User: The target is a pYEATS domain-containing protein from Flavobacteriaceae, possibly just one domain of it.

Target sequence: MKATRFKINKGFENYNISQSYEYIGDDYWDWAVWIEAKKEDLEKIEFVTYNLHHTFINPVRVIKDRESKFKLETSGWGTFTIYAILTFTNNTIIQLEHELELEYPKKTLKSTKKK

Starting minibinder: QKKRYIPFLNLEKEGDKYKVSMKSYDKDGNDVGDKFKIIKVKSGKDFVELIIEDDDGKKYKYIIEIDADVEKFSNNGDKDKDNSILIIGINIEQ

Computed backbone of the complex, before any changes:
Amino acid sequence: MKATRFKINKGFENYNISQSYEYIGDDYWDWAVWIEAKKEDLEKIEFVTYNLHHTFINPVRVIKDRESKFKLETSGWGTFTIYAILTFTNNTIIQLEHELELEYPKKTLKSTKKK
Amino acid sequence: QKKRYIPFLNLEKEGDKYKVSMKSYDKDGNDVGDKFKIIKVKSGKDFVELIIEDDDGKKYKYIIEIDADVEKFSNNGDKDKDNSILIIGINIEQ
Repeated sequence: MKATRFKINKGFENYNISQSYEYIGDDYWDWAVWIEAKKEDLEKIEFVTYNLHHTFINPVRVIKDRESKFKLETSGWGTFTIYAILTFTNNTIIQLEHELELEYPKKTLKSTKKK
Repeated sequence: QKKRYIPFLNLEKEGDKYKVSMKSYDKDGNDVGDKFKIIKVKSGKDFVELIIEDDDGKKYKYIIEIDADVEKFSNNGDKDKDNSILIIGINIEQ
């Protein structure tokens, strides 16, 4: 019986998690995460597995869409650490983590200047 | 050619060994975990070797090497560092 081998590494130099968000009211946000890397480095990834907070329906999300940079779009109300597990075509696995940041809209304070 | 699944392995460190469990989800978030089962596990400080059996009785052998630099992570707000869990997706083509 032949064995399939995986190697799990920590690696950050060529790959980062980026995010965006939009507040939609009532302590709720639309948000997204994706893999930021050069096009040639994105081509080495077979798929990305995102591990979300356990309160999400289907908290383990597999994204295969390279054109979107393996983008996950969803919505929620809380912040947490998102884990991205990058599975490469050569069976290397790289773990990334990202602290999700969701901020309320801010009002501009007009009187912060004295002159 | 049949359905493809990506089962997820939970690798929970226990001293110099790993406790391994598996869970599979479909695209709708339903647990389909009886599709594959782990029939043998052997592990050490930096590796997990396992044999998985599908619902047709076909067996697959995996060797997972874990670099010493891999940081552990806790499950969903558990601050106990000794219960670090690494969740990986593996691609099984039937």

Every structure and outcome discussed here comes from computation, with no laboratory measurement behind it.

The first step swaps binder Asn10 to Gln, on strand 1, where it has no steady target contact. What happens?

Expert: The modelled interface is essentially unchanged. Gln10 also stays clear of the target, so lengthening this amide seems to matter little. The starting design remains the parent sequence.

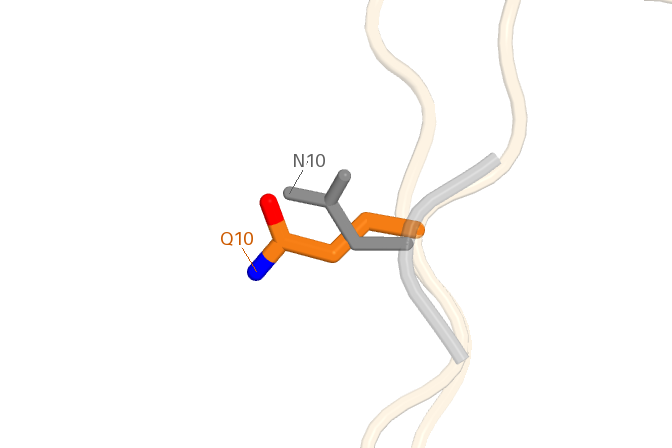
Asn10 to Gln, with the old side chain gray and the new one orange; target residues, otherwise blue, are too distant to draw. The close-ups each come from a single predicted structure, whose polar contacts are dashed; the text counts only contacts that most of the models share.

User: What about Tyr25 to Thr on strand 2? The tyrosine has no lasting hold on the target.

Expert: The modelled interface deteriorates, and the swap is dropped. Thr25 makes no steady contact either, so the contacts leave this unexplained.

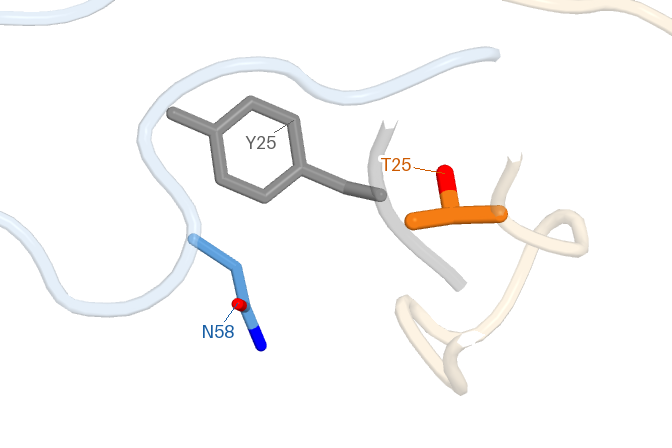
Tyr25 to Thr, with target Asn58.

User: Binder Ile66, on strand 5, grazes target Ile8. How does Ile66 to Leu fare?

Expert: Here the modelled interface deteriorates, so Ile66 stays. Leu66 does pack against target Ile8, and binder Phe8 trades target Val62 for Asn51 and Ile85. Added contact evidently need not mean a better fit.

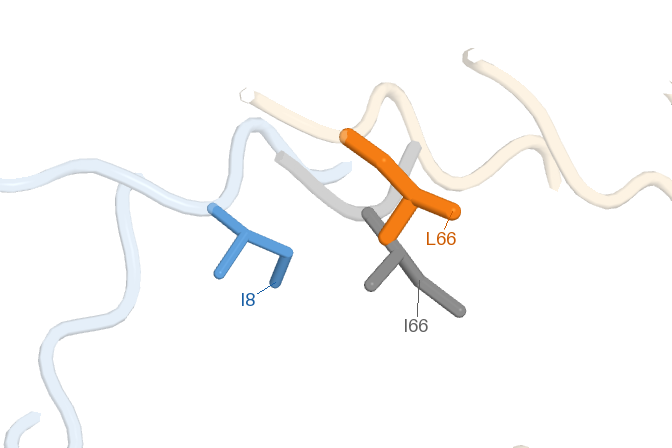
Ile66 to Leu, with target Ile8.

User: Binder Phe8, on strand 1, lies against target Thr49, Val60 and Val62. And Phe8 to Ile?

Expert: The modelled interface improves, giving a new parent sequence. The isoleucine keeps target Thr49 and Val60 but releases Val62, while binder Gly89 gains a backbone hydrogen bond to target Thr87. A smaller hydrophobic side chain may let the binder settle more comfortably against these strands.

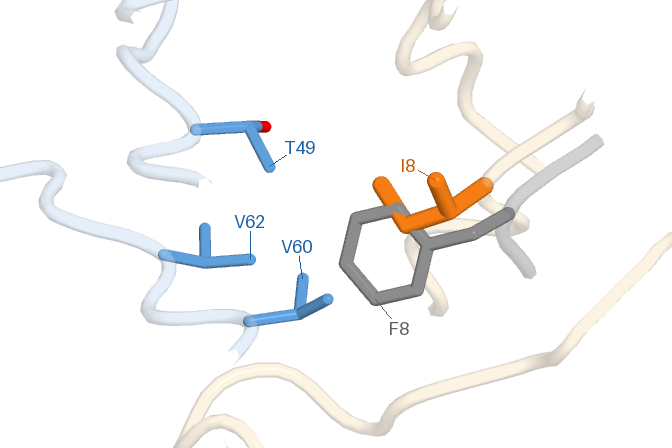
Phe8 to Ile, with target Thr49, Val60 and Val62.

User: Next come Ile63 to Asp, Lys72 to Gln, Asn75 to Trp and Asp78 to Asn. Ile63, on strand 5, packs against target Ala3 and Arg5 and pairs its backbone with Thr4 and Phe6. In the binder's loop, Lys72 forms a salt bridge with target Glu97, Asn75 brushes target Tyr83, and Asp78 rests on target His54.

Expert: The modelled interface deteriorates sharply, and none is kept. The binder shifts, and of the new residues only Trp75 holds a contact, with target Val60. Aspartate favors strands poorly and may disrupt the pairing, though the other swaps could share the blame.

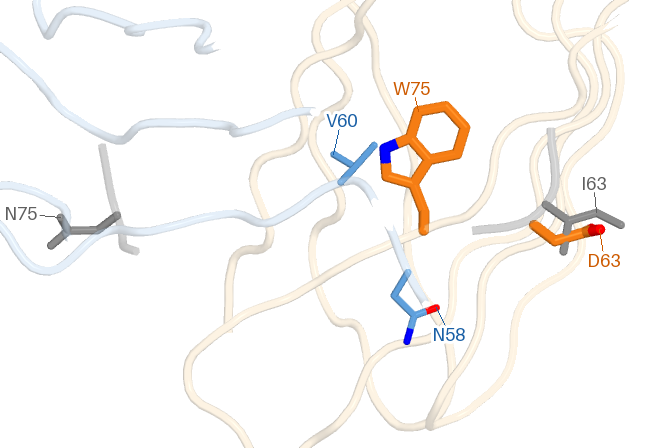
Ile63 to Asp and Asn75 to Trp, with target Asn58 and Val60, the old binder overlaid on the new pose.

User: What does Glu65 to Met do? This strand 5 glutamate makes a salt bridge with target Arg5, packs on Lys7, and forms backbone hydrogen bonds with the target's Phe6 and Ile8.

Expert: The modelled interface deteriorates so badly that the binder can no longer be placed reliably. Glu65 stays. Its charge and reach may suit the target's basic Arg5 and Lys7, but without a dependable structure that is only an inference.

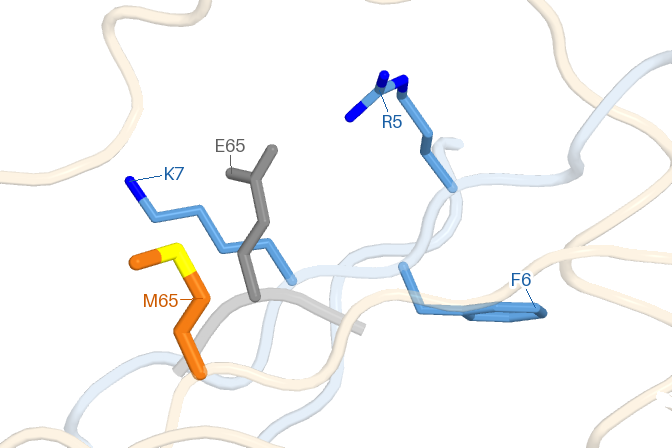
Glu65 to Met, overlaid on the parent's pose, with target Arg5, Phe6 and Lys7.

User: Binder loop residue Ser74 only skims target Tyr83 and Gln95. What follows from Ser74 to Asn?

Expert: With this swap the modelled interface improves, and it joins the parent sequence. Asn74 hydrogen-bonds to target Asn51 and Gln95 and packs on Tyr83, while binder Lys72 adds a backbone hydrogen bond to target Gln95. The longer amide, both donor and acceptor, probably reaches partners that serine cannot.

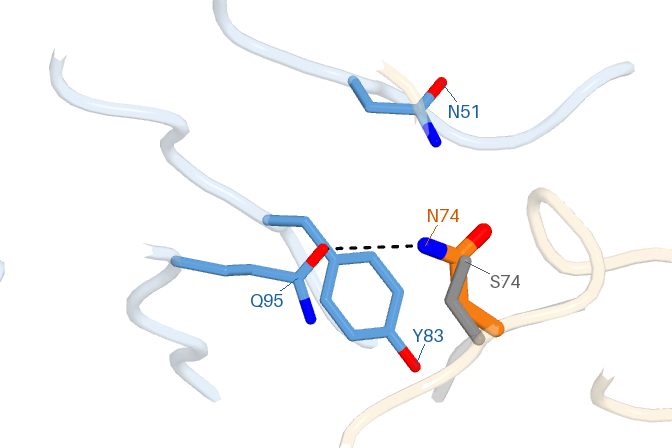
Ser74 to Asn, with target Asn51, Tyr83 and Gln95.

User: Now take Tyr25 to Leu, Ile88 to Ala, Gly89 to Ala and Asn91 to Lys. Tyr25 has no steady contact. On strand 6, Ile88 packs against target Ile8, Ile85 and Ile93, and Gly89 makes its backbone bond to target Thr87. Binder Asn91, in the following loop, hydrogen-bonds to target Glu46.

Expert: The modelled interface improves, and all four enter the parent sequence. The binder shifts. Ala88 sits on target Thr49 and Ile85, while Ala89 packs on target Phe47 and Val62 and makes a backbone hydrogen bond to Thr49. Lys91 forms a salt bridge with target Glu46, lies against Phe6 and Phe47, and hydrogen-bonds to the target's own Asn91. Leu25 grazes target Val60 and Val62.

Elsewhere, binder Asn30 and Asp31 bond to target Asn58, while the salt bridges from binder Arg4 to target Glu46 and binder Glu65 to target Arg5 disappear. Small side chains may let strand 6 lie close, with lysine supplying a complementary charge, but no single swap can take the credit.

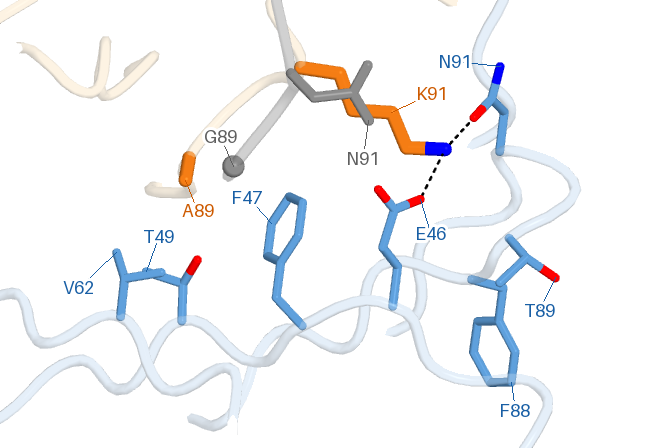
Asn91 to Lys and Gly89 to Ala, with target residues including Glu46, Phe47, Thr49 and Val62.

User: How about Leu11 to Val, Leu25 to Tyr, Val70 to Asp and Ala89 to Ile? Leu11, on strand 1, brushes target Ile8, and loop residue Val70 packs on target Ile8 and Asn9. Leu25 and Ala89 sit as just described.

Expert: The modelled interface deteriorates markedly, so the parent sequence stands. The binder moves, Val11 loses contact, and Tyr25, Asp70 and Ile89 meet target Val60, Lys10 and Phe6, respectively. Crowding at binder position 89 or charge replacing hydrophobic Val70 could contribute.

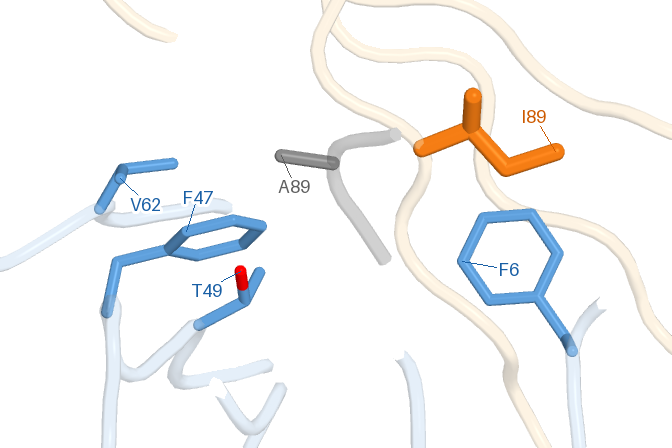
Ala89 to Ile, with target Phe6, Phe47, Thr49 and Val62.

User: And Leu25 to Gly, Asp67 to Asn, Phe73 to His and Ala89 to Gly? In the loop, Asp67 pairs its backbone with target Ile8, and Phe73 packs on target Tyr83, Ile85 and Gln95. Leu25 and Ala89 both reach target Val62.

Expert: This set is dropped because the modelled interface deteriorates. Asn67 keeps the pairing and adds a hydrogen bond to target Asn9, but His73 merely skims target Tyr83 and Gln95. Gly25 loses contact, and Gly89 retains only its backbone bond to target Thr49. Reduced hydrophobic packing is a plausible cause.

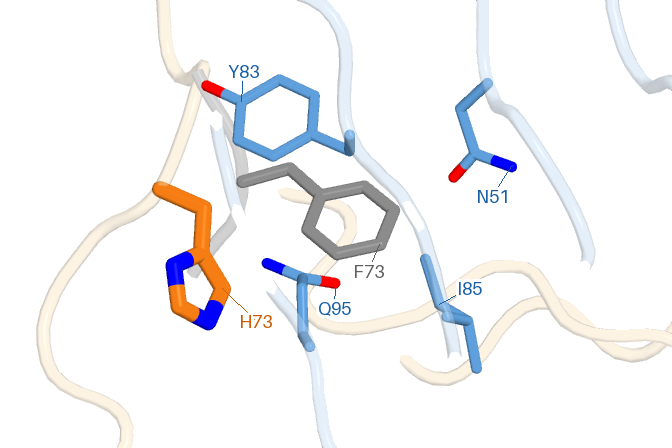
Phe73 to His, with target Asn51, Tyr83, Ile85 and Gln95.

User: Consider Ile66 to Val, Asp67 to His, Glu71 to Gln and Asn75 to Glu. Ile66 grazes target Ile8, which Asp67 pairs with. Loop residue Glu71 has a salt bridge to target Lys10, and Asn75 brushes target His54.

Expert: The modelled interface deteriorates severely, leaving no trustworthy arrangement, and the parent sequence is retained. Gln71 cannot form the salt bridge, which may matter, but there are no reliable contacts to single out a cause.

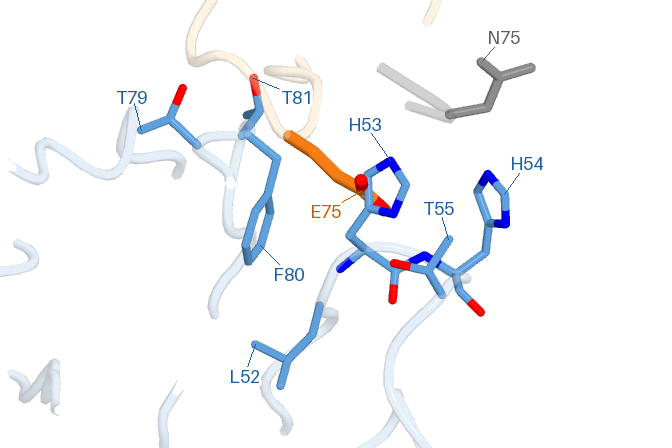
Asn75 to Glu, overlaid on the parent's pose, with target residues including His53, His54 and Thr81.

User: What of Ile8 to Asn, Asp67 to Ser, Asn75 to Asp and Ala89 to Leu? Binder Ile8 packs on target Val60. The others touch target Ile8, His54 and the Phe47 patch, respectively.

Expert: By a wide margin, the modelled interface deteriorates, and these are discarded. Asn8 hardly reaches target Val60, Asp75 has no steady partner, and Ser67 keeps the backbone pairing. Leu89 packs on target Phe47, Thr49 and Val62, but binder Ile87 loses its backbone bond to target Asn51, and binder Ala88 leaves target Ile85. Leucine may prop strand 6 away, while asparagine probably suits a valine neighbor poorly.

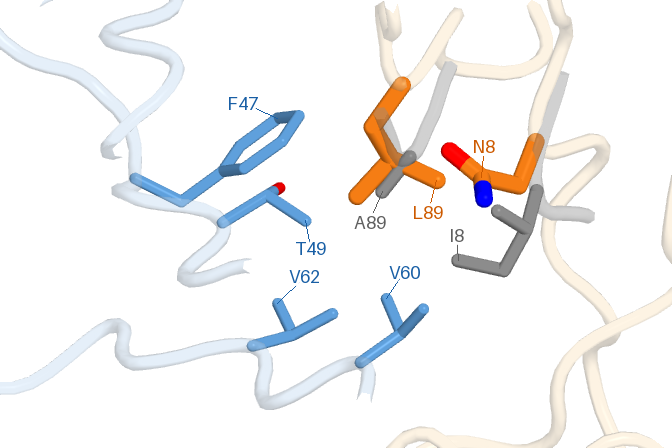
Ala89 to Leu and Ile8 to Asn, with target Phe47, Thr49, Val60 and Val62.

User: Next are Lys59 to Ile, Glu71 to Arg, Leu86 to Tyr and Lys91 to Met. Lys59, on strand 5, rests on target Met1, and Leu86, on strand 6, on target Ile8. Glu71 and Lys91 form salt bridges with target Lys10 and Glu46.

Expert: The modelled interface deteriorates heavily, so nothing carries forward. Ile59 still touches target Met1, but Arg71, Tyr86 and Met91 have no steady contacts. Lost charge pairing is a likely contributor, especially as Arg71 could repel target Lys10.

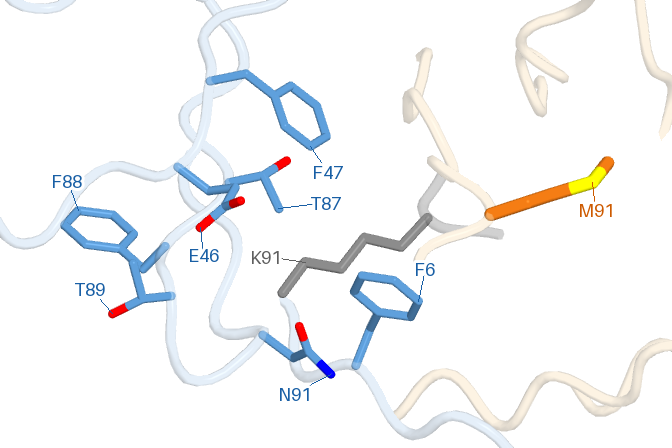
Lys91 to Met, with target residues including Phe6, Glu46 and Phe47.

User: What about Ala89 to Pro alone? The alanine packs on target Phe47 and Val62, with a backbone bond to Thr49.

Expert: The modelled interface deteriorates, and Ala89 stays. Pro89 only grazes target Phe47, the bond to target Thr49 goes, and binder Ile87 lets go of target Asn51. Proline has no backbone NH and restricts the chain, which probably distorts strand 6.

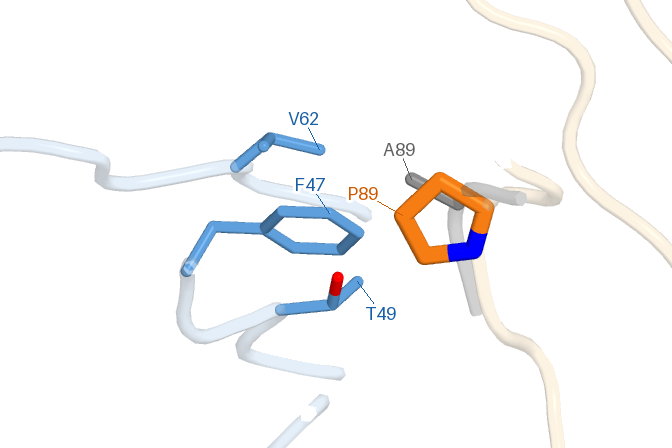
Ala89 to Pro, with target Phe47, Thr49 and Val62.

User: Strand 5 now gets Lys59 to Ile, Ile63 to Thr, Ile64 to Tyr and Glu65 to Asp. Lys59 touches target Met1, Ile64 packs on target Phe6 and Ile8, and Ile63 and Glu65 pair with the target's backbone from Thr4 to Ile8.

Expert: The modelled interface deteriorates drastically, with no dependable placement, so the set is dropped. Backbone pairing presumably needs side chains that support it, and these swaps together may undermine both the strand and its packing.

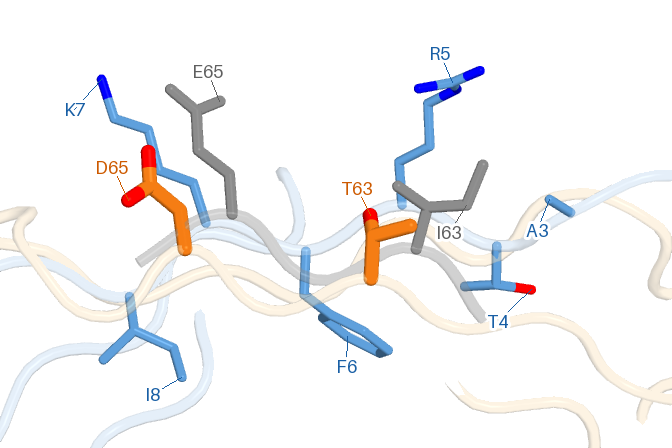
Ile63 to Thr and Glu65 to Asp, overlaid on the parent's pose, with target Ala3 through Ile8.

User: How do Leu25 to Ala, Lys59 to Ile, Ile87 to Lys and Ala88 to Val fare? Leu25 grazes target Val60 and Val62, and Lys59 touches target Met1. On strand 6, Ile87 packs on target Asn51 and makes a backbone bond to it, while Ala88 sits on target Thr49 and Ile85.

Expert: The modelled interface deteriorates steeply, and the parent sequence holds. Ala25 loses contact, Ile59 keeps target Met1, and Lys87 retains the backbone bond but packs on target Val60. Val88 trades target Thr49 for Ile93, and binder Ala89 leaves target Val62. Strand 6 may be seated less well, although the swaps cannot be separated.

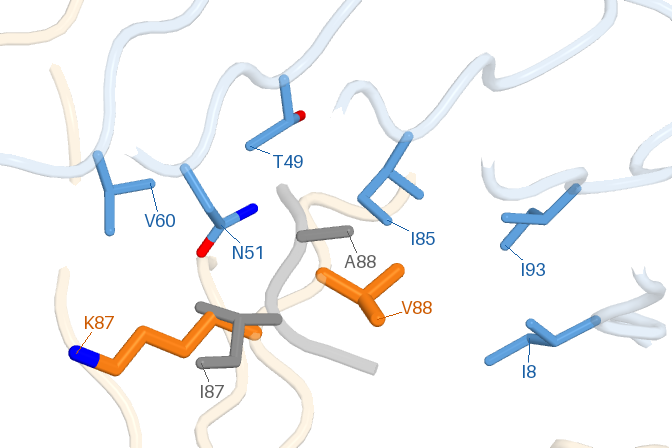
Ile87 to Lys and Ala88 to Val, with target residues including Thr49, Asn51, Val60 and Ile85.

User: And Lys40 to Asn, on strand 3, where there is no steady target contact?

Expert: The modelled interface holds about level, and the swap is not adopted. Asn40 is also away from the target, which probably explains the indifference.

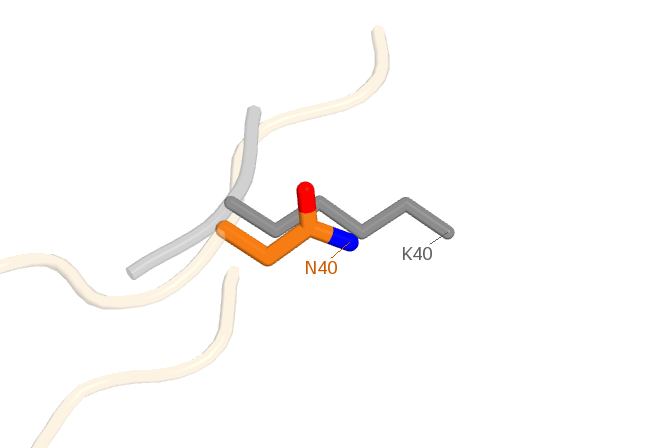
Lys40 to Asn, with no target residue near enough to draw.

User: Take Asp67 to Leu, Val70 to Phe, Ile87 to Met and Lys91 to Leu. Asp67 and Val70 contact target Ile8, Ile87 holds target Asn51, and Lys91 bridges to target Glu46.

Expert: Together they are set aside, as the modelled interface deteriorates. Leu67 adds packing on target Lys7 and Asn9, Phe70 reaches target Ile94 and Gln95, and Met87 meets target Val60. Leu91 keeps only target Phe47. The extra hydrophobic contact may not repay the lost salt bridge.

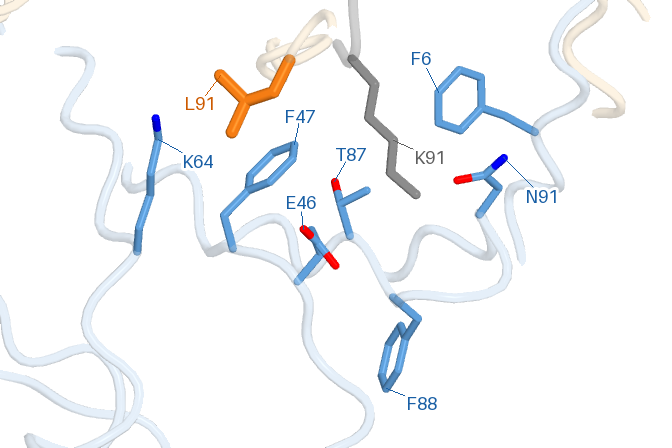
Lys91 to Leu, with target residues including Phe6, Glu46 and Phe47.

User: Binder loop residue Asp69 lies against target Lys10. What does Asp69 to Arg do?

Expert: The modelled interface shows no real change, so Asp69 stays. Arg69 also packs on target Lys10. Neither forms a salt bridge there, which may explain why reversing the charge is tolerated.

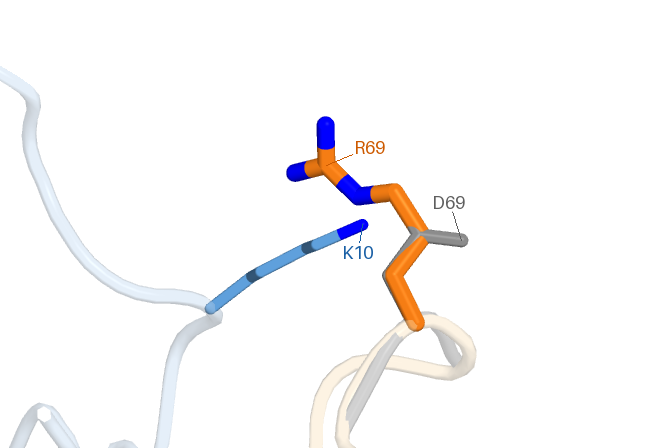
Asp69 to Arg, with target Lys10.

User: Which design comes out best, and what does this target want?

Expert: The best carries Phe8 to Ile, Tyr25 to Leu, Ser74 to Asn, Ile88 to Ala, Gly89 to Ala and Asn91 to Lys. Its modelled interface is confidently predicted and improves greatly on the start.

Final sequence: QKKRYIPILNLEKEGDKYKVSMKSLDKDGNDVGDKFKIIKVKSGKDFVELIIEDDDGKKYKYIIEIDADVEKFNNNGDKDKDNSILIAAIKIEQ

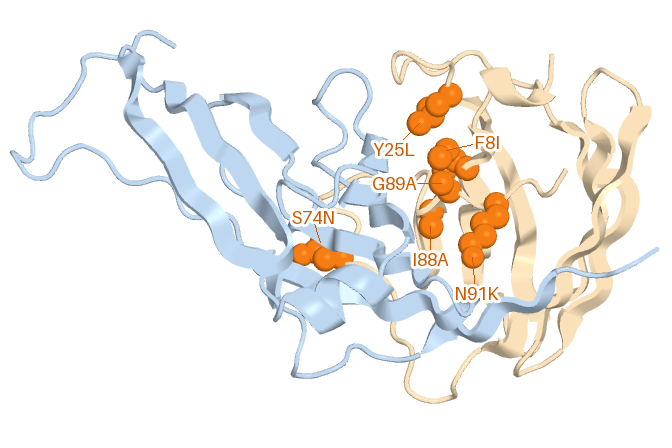
The final complex, with the target pale blue, the binder pale orange and side chains that differ from the start as orange spheres.

The predictions favor a binder strand, here Lys61 to Glu65 and continuing into Asp67, that pairs with the target's backbone from Thr4 to Ile8. They favor isoleucines at binder positions 63 and 64 and glutamate at 65, even though its salt bridge is absent from the final model.

On the neighboring target strands, they favor compact binder side chains: Ile8 against target Val60, and Ala88 and Ala89 against target Phe47, Thr49, Val62 and Ile85. Binder Phe73 and Asn74 cover target Tyr83, with the amide now hydrogen-bonding to target Thr81. Binder Glu71 and Lys91 supply opposite charges for target Lys10 and Glu46.

The predictions disfavor methionine at binder position 65, proline at 89, leucine at 66 and threonine at 25. On weaker evidence from combined swaps, they also argue against bulk at binder position 89, polar replacements at 8, 63 or 73, and removing the charges at 71 and 91.